# Side-chain replacements in a minibinder against a bacterial DUF4258 domain-containing protein

The target was a bacterial DUF4258 domain-containing protein.

Target sequence: MWDVTDKWGNRIELTDERWQHIIEYHWELRHSLDKVLSTVRTGRRKQSLMDPHKYTYYKDFEGLPHNYTRIVVIVKLIRNNFIITAYPIRKRR

Starting binder sequence: MSIEEQIQEVIQRERDLSEDDGVADAMRSMAQEYRSGPNRAAVKARARSLLARADANREDDFQSERDRRENDLDRRFLRLILAL

Co-folded model of the target and the binder:
Amino acid sequence: MWDVTDKWGNRIELTDERWQHIIEYHWELRHSLDKVLSTVRTGRRKQSLMDPHKYTYYKDFEGLPHNYTRIVVIVKLIRNNFIITAYPIRKRR
Amino acid sequence: MSIEEQIQEVIQRERDLSEDDGVADAMRSMAQEYRSGPNRAAVKARARSLLARADANREDDFQSERDRRENDLDRRFLRLILAL
């Protein structure tokens, strides 16, 4: 169980169950928990069009495996704020 | 396939795409609000506004292929609401 506070003051949790889900589907993140949490803490974010409680946080990193450059973290900001999932992408720049 | 059936198909595809049901539930809620009325014009006005926002997204605005696919499903859903 982990907690982070984003730039807007929201306390956001990551449960053990959600972390196991993340690494099950995105094994390349297994050593990048600190970067996942950092993405929520200090990354940029974008609100979902249809679900105003759903946000996409993103941040660029050096040293990600397989030439990945960015971590994306999907967060639900409702009564209990939590990380849904995370995955890396390759973004040109 | 009827407009209503296409709406249910899009909702199911959104549920299959996403790891949470929030967007699919919002889609179902809007369709239900239209069906049960009393203010169908207000539902279409909101759908029109959301569609304009979804259409304004550029490729560079998407953080992943999943994000782009979700935008495409949002656009298709909103167009189906407007076609009711």

All structures and effects on binding described here were computed, not measured.

(1) The first round made the replacement Leu50→Lys in binder helix 3, where the leucine lay against target Leu49. Bearing this replacement, the binder was predicted to bind more strongly than the starting design. Lys50 kept the packing and added a hydrogen bond to the backbone of target Leu49, so the gain probably came from pairing a nonpolar stem with a polar tip. This variant became the reference, the design on which further replacements were made and judged.

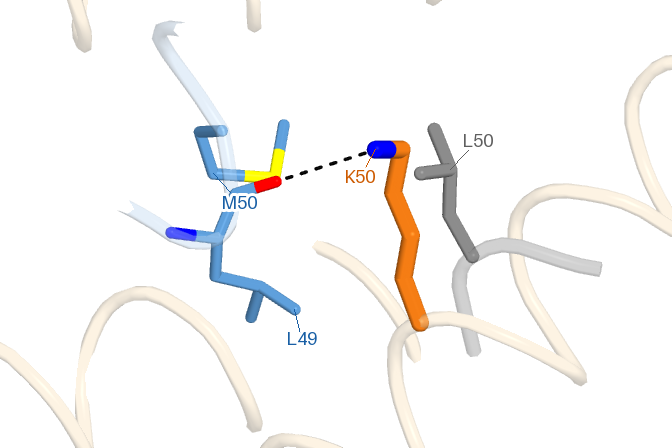
Leu50→Lys, with the old side chain in gray, the new one in orange, and target Leu49 and Met50 in blue. Only one of the repeated predictions is pictured each time, with dashes for its possible hydrogen bonds; the text counts only contacts that most of the models share.

(2) Phe62→Asp and Ser64→Met altered a binder loop in which Phe62 rested on target Arg70 and Ser64 grazed target Tyr87 and Ile89. As a result, predicted affinity decreased. Asp62 made a backbone hydrogen bond with target Arg92, and Met64 lay on target Tyr58 and Ile89. However, binder Asp20 lost its salt bridge to target Lys54, which may have outweighed the local gains.

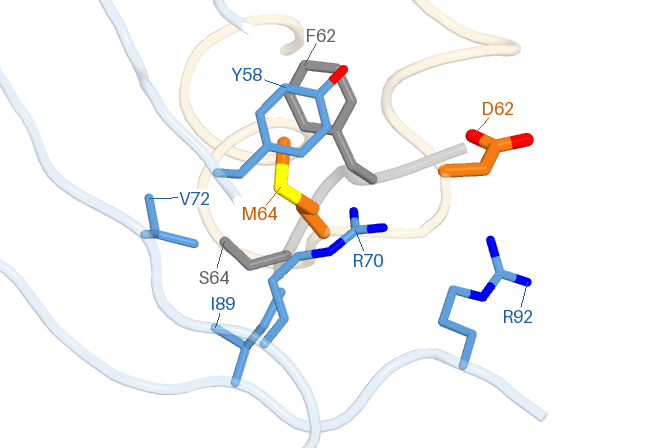
Phe62→Asp and Ser64→Met near target Tyr58, Arg70, Ile89 and Arg92, with the old binder overlaid on the new pose.

(3) Met27→Glu in helix 2 was paired with Arg66→Lys in helix 4. The methionine had lightly touched target Met50, and the arginine had lain against target Tyr87. Modelled binding afterwards was weaker. Glu27 contacted target Met50, whereas Lys66 found no lasting partner. Either a charge beside a nonpolar side chain or the removal of arginine's flat guanidinium group from an aromatic ring could have been responsible.

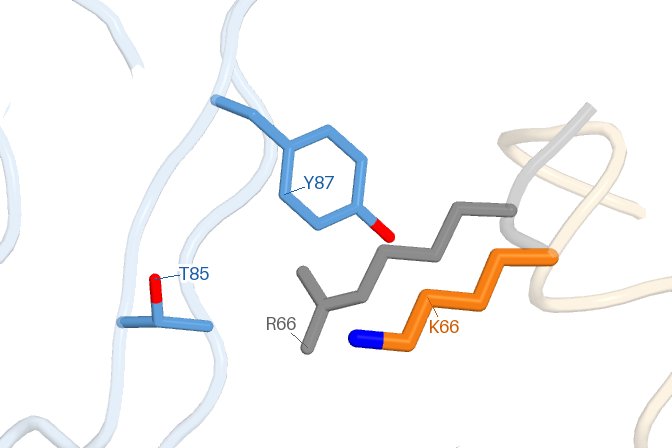
Arg66→Lys with target Thr85 and Tyr87.

(4) Asn57→Ile and Gln63→Glu changed loop positions. The asparagine had no persistent target contact, and the glutamine only brushed target Ile89. With both replacements, the binder was predicted to bind more strongly, and it became the reference. Glu63 formed salt bridges with target Arg44 and Arg70, made a backbone hydrogen bond with the latter, and packed against target Arg44, Lys46 and Tyr58. Binder Asp67 also gained packing and a hydrogen bond with target Tyr58. Since Ile57 made no stable contact, an acid meeting a basic patch was the likelier explanation, although neither replacement was tested alone.

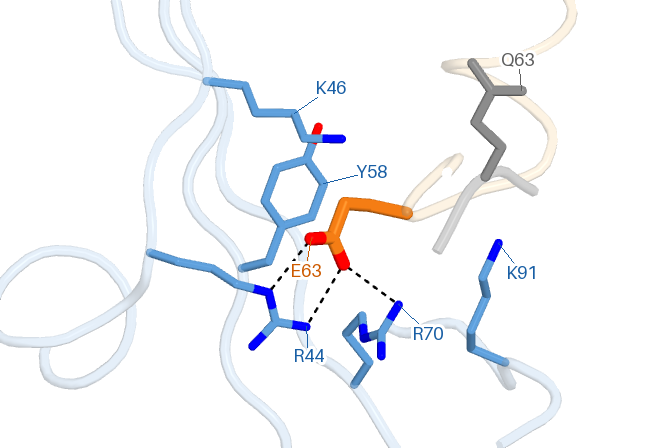
Gln63→Glu among target Arg44, Lys46, Tyr58 and Arg70, with the old binder overlaid on the new pose.

(5) Glu19→Ser shortened a loop residue hydrogen-bonded to target Thr85, and Ser64→Trp enlarged one that grazed target Tyr87 and Ile89. As a result, computed affinity fell. Ser19 still touched Thr85 but lacked the hydrogen bond. Trp64 spread over target Lys46, Thr56, Tyr58, Arg70, Val72 and Ile89, while binder Glu63 lost its packing against target Arg44 and Tyr58. The indole may have competed with Glu63 for the same surface.

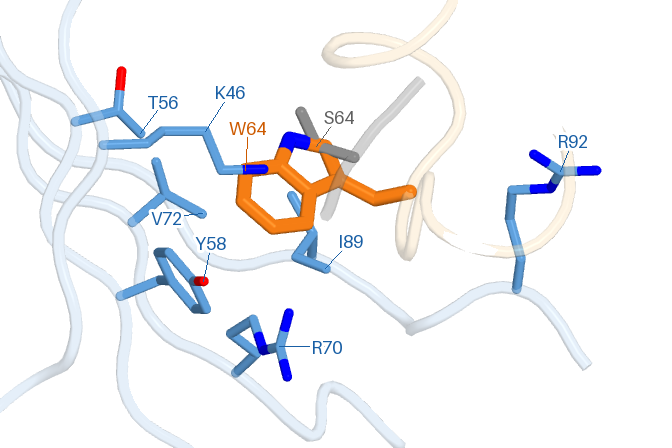
Ser64→Trp with target Lys46, Thr56, Tyr58, Arg70, Val72 and Ile89.

(6) Ala26→Tyr and Met27→Leu changed neighbouring helix 2 residues that both contacted target Met50. Predicted binding after the pair was weaker. Tyr26 hydrogen-bonded to the backbone of Met50 and extended over target Asp51 and Pro52, while Leu27 stayed on Met50. Binder Val23 came off that methionine and binder Ser18 lost its hydrogen bond to target Lys54, suggesting that the new contacts came at the expense of existing ones.

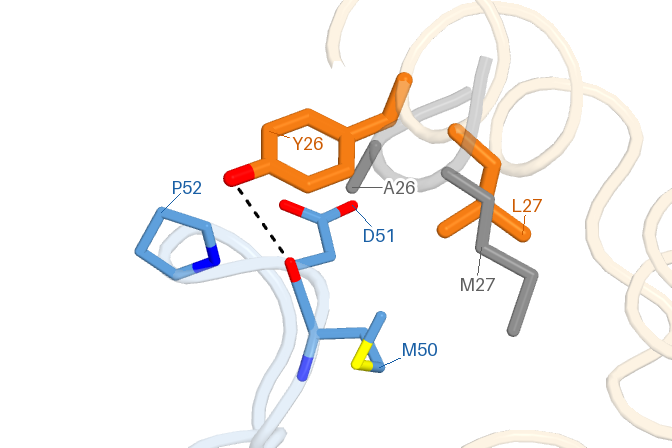
Ala26→Tyr and Met27→Leu with target Met50, Asp51 and Pro52, the old binder overlaid on the new pose.

(7) Ala26→Val, at the contact with target Met50, was combined with Asp74→Leu in helix 4, where the aspartate touched target Leu49. Bearing these replacements, the binder was predicted to bind with about the same strength, and the reference was kept. Val26 reached target Met50 and Asp51, and Leu74 covered target Leu49 and Met50. Binder Met27 and Leu78 both left Met50, so nonpolar packing appeared to have been redistributed with little net gain.

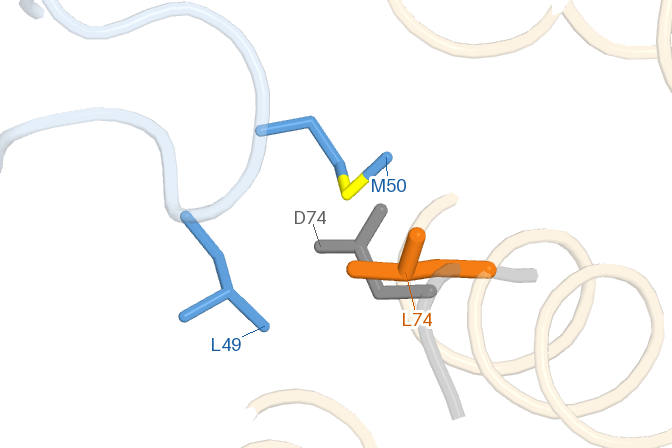
Asp74→Leu beside target Leu49 and Met50.

(8) Phe62→Pro replaced a loop residue that had no stable target contact in this reference. As a result, predicted affinity decreased sharply. Pro62 only skimmed target Arg92, and packing was lost between binder Glu63 and target Arg44, as well as at binder Ala26 and Arg53. Proline restricts the backbone and may have reshaped the loop that presented Glu63.

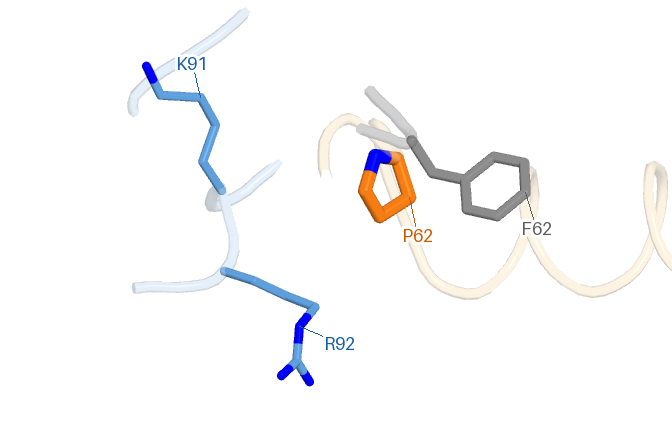
Phe62→Pro with target Lys91 and Arg92.

(9) Ala26→Leu was made alone, at the helix 2 position resting on target Met50. Modelled binding afterwards was much weaker. Leu26 contacted target Asp51 instead, and binder Glu70 lost its salt bridge to target Lys54. Leucine probably fitted this site poorly, although size alone did not explain the result, since the variant carrying the larger tyrosine had suffered less.

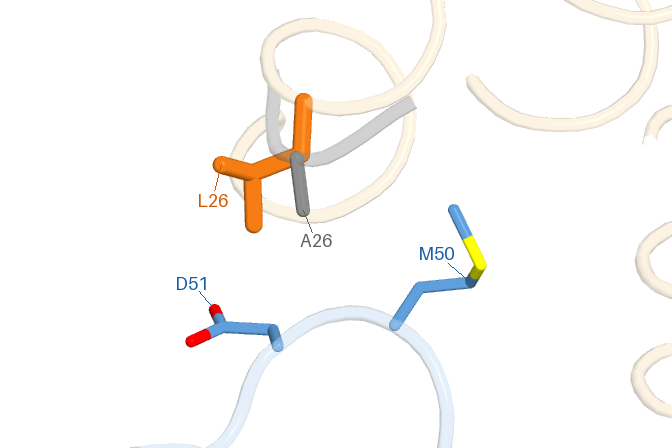
Ala26→Leu beside target Met50 and Asp51.

(10) Ala26→Val, again next to target Met50, was paired with Glu70→Val, which removed the helix 4 acid that bridged to target Lys54. This binder was predicted to bind less strongly. Val26 touched target Met50 and Asp51, and Val70 made no lasting contact. Because Val26 had been tolerated in round 7, the missing salt bridge was the more plausible cause, though it was not isolated.

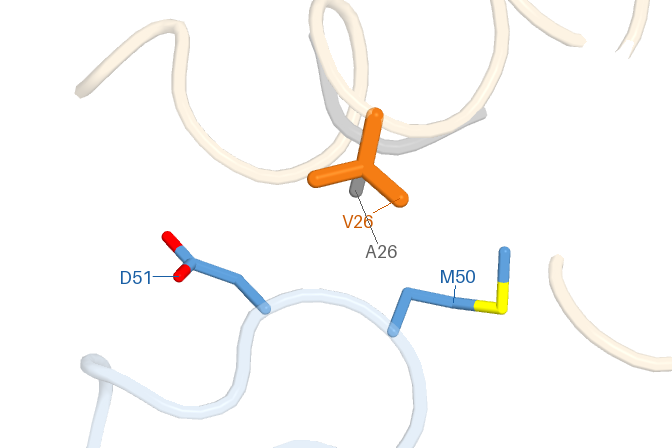
Ala26→Val beside target Met50 and Asp51.

(11) Glu19→Ser and Asp20→Tyr removed adjacent loop acids. Glu19 had hydrogen-bonded to target Thr85. Asp20 had bridged to target Lys54 and Lys76 and touched target Ile84, while lying near the like-charged target Asp51. As a result of the pair, computed affinity decreased. Ser19 had no stable partner, and Tyr20 kept only the Ile84 contact. Any relief of charge repulsion apparently did not make up for the lost polar bonds.

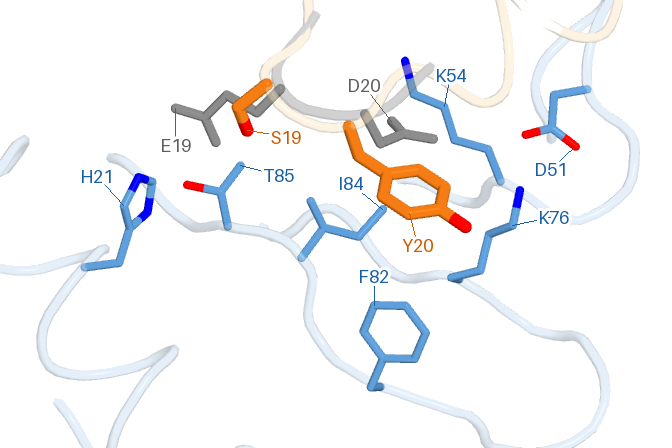
Glu19→Ser and Asp20→Tyr with target Asp51, Lys54, Lys76, Ile84 and Thr85.

(12) Glu19→Leu replaced the hydrogen-bonding partner of target Thr85, and Phe62→Asp placed an acid at a position without steady contact. Predicted binding afterwards was far weaker. Leu19 lay against target His21, Ile84 and Thr85. Asp62 bridged to target Arg70, but neighbouring binder Glu63 lost its hold on target Arg44 and Tyr58. Both the missing Thr85 hydrogen bond and the disturbance of Glu63 may have contributed.

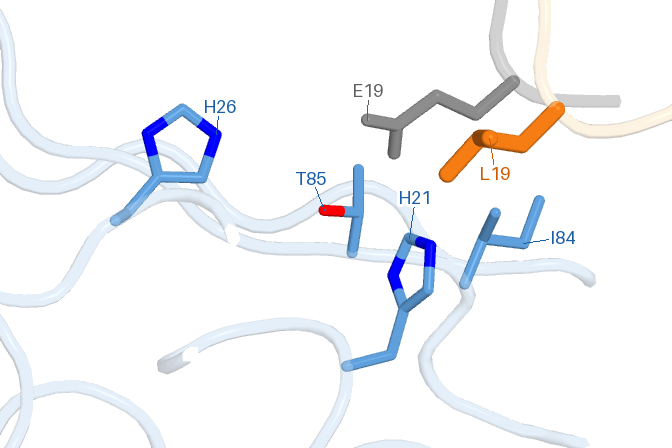
Glu19→Leu with target His21, His26, Ile84 and Thr85.

(13) Lys50→Leu removed the lysine bonded to the backbone of target Leu49, and Asp67→Tyr replaced the helix 4 acid bonded to target Tyr58. Bearing both, the binder was predicted to bind much less strongly. Leu50 kept only the packing against Leu49, Tyr67 lay on target Lys46, and binder Glu63 lost its salt bridges to target Arg44 and Arg70. The bulky ring may have disrupted that charged network, adding to the cost of reversing round 1.

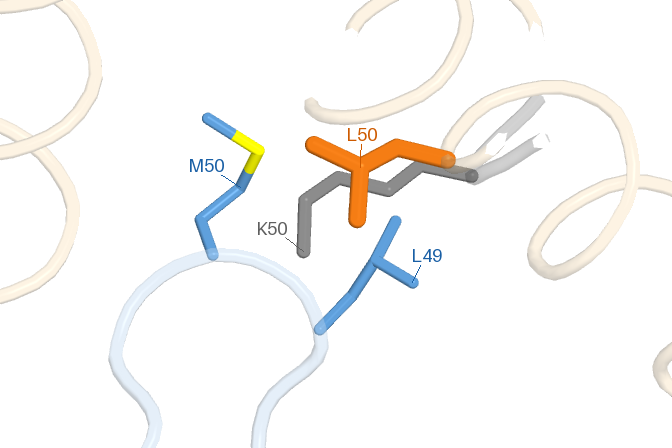
Lys50→Leu beside target Leu49 and Met50.

(14) Lys50→Pro changed the same helix 3 lysine, which packed against and hydrogen-bonded to target Leu49. As a result, predicted affinity dropped steeply. The binder could not be placed reliably on the target, so no new contacts could be assigned. Proline lacks the backbone amide hydrogen that a helix uses and may have distorted helix 3.

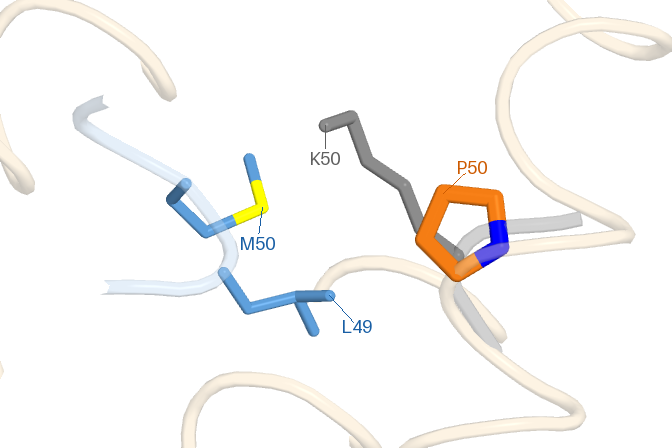
Lys50→Pro near target Ser48, Leu49 and Met50, with the variant overlaid on the earlier design's pose.

(15) Ser64→Arg, at a marginal contact with target Tyr87 and Ile89, accompanied Asp67→Asn, at the hydrogen bond to target Tyr58. Modelled binding afterwards was much weaker. Neither new residue held a target contact, and the binder shifted, separating its Lys50 and Arg53 side chains from target Leu49 and its Asp20 from target Lys54. Both replacements made the binder more positive near a basic patch, which was probably unfavourable.

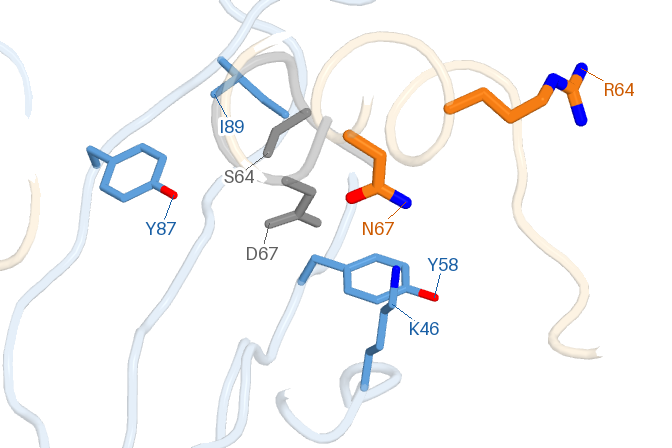
Ser64→Arg and Asp67→Asn with target Lys46, Tyr58, Tyr87 and Ile89.

(16) Gly22→Tyr and Lys50→Trp introduced aromatic rings. The helix 2 glycine had brushed target Asp51 and Lys76, and the lysine had engaged target Leu49. With this pair, the binder was predicted to bind far less strongly. No reliable arrangement of the complex emerged, so contacts could not explain the loss; crowding by either ring was a possibility.

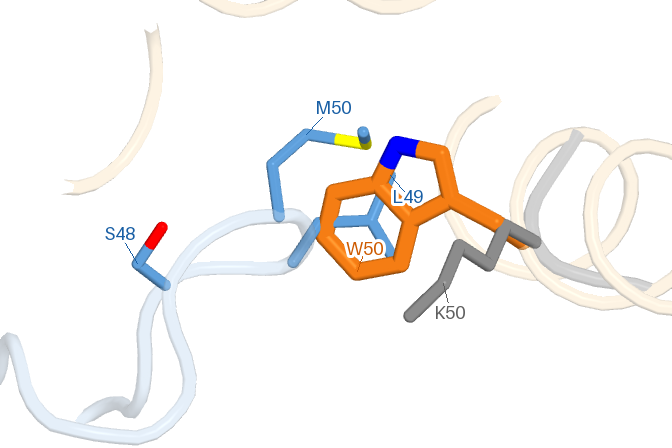
Lys50→Trp near target Ser48, Leu49 and Met50, with the variant overlaid on the earlier design's pose.

(17) Gly22→Arg and Lys50→Leu changed the same positions, the first near target Asp51 and Lys76 and the second on target Leu49. As a result, predicted affinity increased, and the variant became the reference. Arg22 formed a salt bridge with target Asp51 and lay along target Lys54 and Lys76, while Leu50 kept the Leu49 packing without the hydrogen bond. Binder Asp20 was no longer close to the like-charged Asp51, although its bridge to Lys76 was lost, as was that of binder Glu70 to Lys54. Since leucine had been inferior to lysine in round 1, the gain probably came from giving Asp51 an opposite charge, but Arg22 was not tested alone.

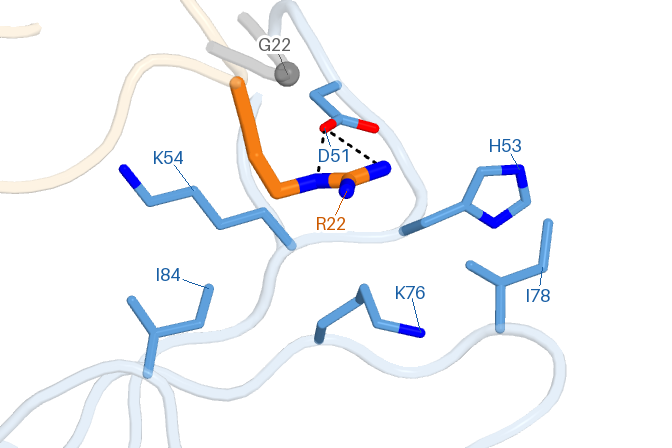
Gly22→Arg with target Asp51, His53, Lys54 and Lys76.

(18) Arg66→Val and Asp67→His replaced the helix 4 residues that engaged target Tyr87 and Tyr58, respectively. Computed binding afterwards was much weaker, and the binder's position on the target was too uncertain to assign contacts. Loss of the interactions with the tyrosines was a plausible cause, perhaps compounded by valine's low preference for helices.

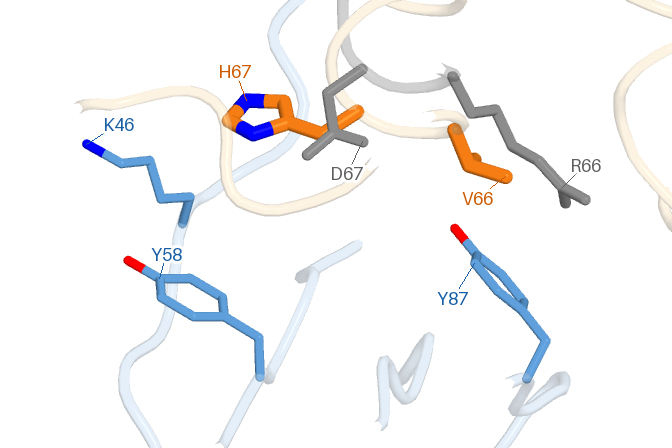
Arg66→Val and Asp67→His with target Lys46, Tyr58 and Tyr87.

The best design overall was that of round 17, which was predicted to bind far more strongly than the starting design and had a confidently modelled interface. It carried Gly22→Arg, Asn57→Ile and Gln63→Glu, with position 50 back at its original leucine.

Final binder sequence: MSIEEQIQEVIQRERDLSEDDRVADAMRSMAQEYRSGPNRAAVKARARSLLARADAIREDDFESERDRRENDLDRRFLRLILAL

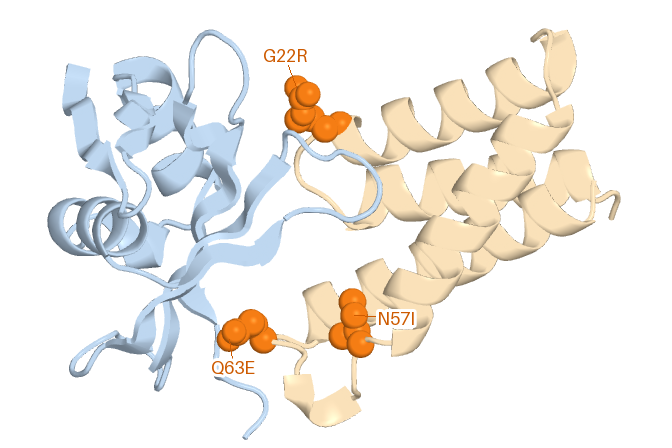
The final complex, with the target in pale blue, the binder in pale orange, and side chains that differ from the start as orange spheres.

Taken together, the predictions favoured a binder that matched the target's charges patch by patch. They preferred an acid at binder position 63 facing target Arg44 and Arg70, supported by binder Asp67 on target Tyr58 and binder Arg66 on target Tyr87. They also favoured keeping acids at binder positions 19 and 20 for target Thr85 and Lys54, and probably an arginine at position 22 for target Asp51. The target's Met50 was best covered by nonpolar side chains, namely binder Val23, Ala26, Met27, Phe77 and Leu78. Its Leu49 was met by binder Arg53, Asp74 and a leucine or lysine at position 50, with lysine ahead in the only direct comparison.

The predictions disfavoured proline at binder positions 50 and 62 and leucine at position 26. With less certainty, because the replacements came in pairs, they also argued against removing the acids at positions 19, 20 and 67 and against introducing large aromatic rings at the interface. Extra contacts from a new side chain generally brought no predicted benefit when they displaced Glu63 or the packing around target Met50.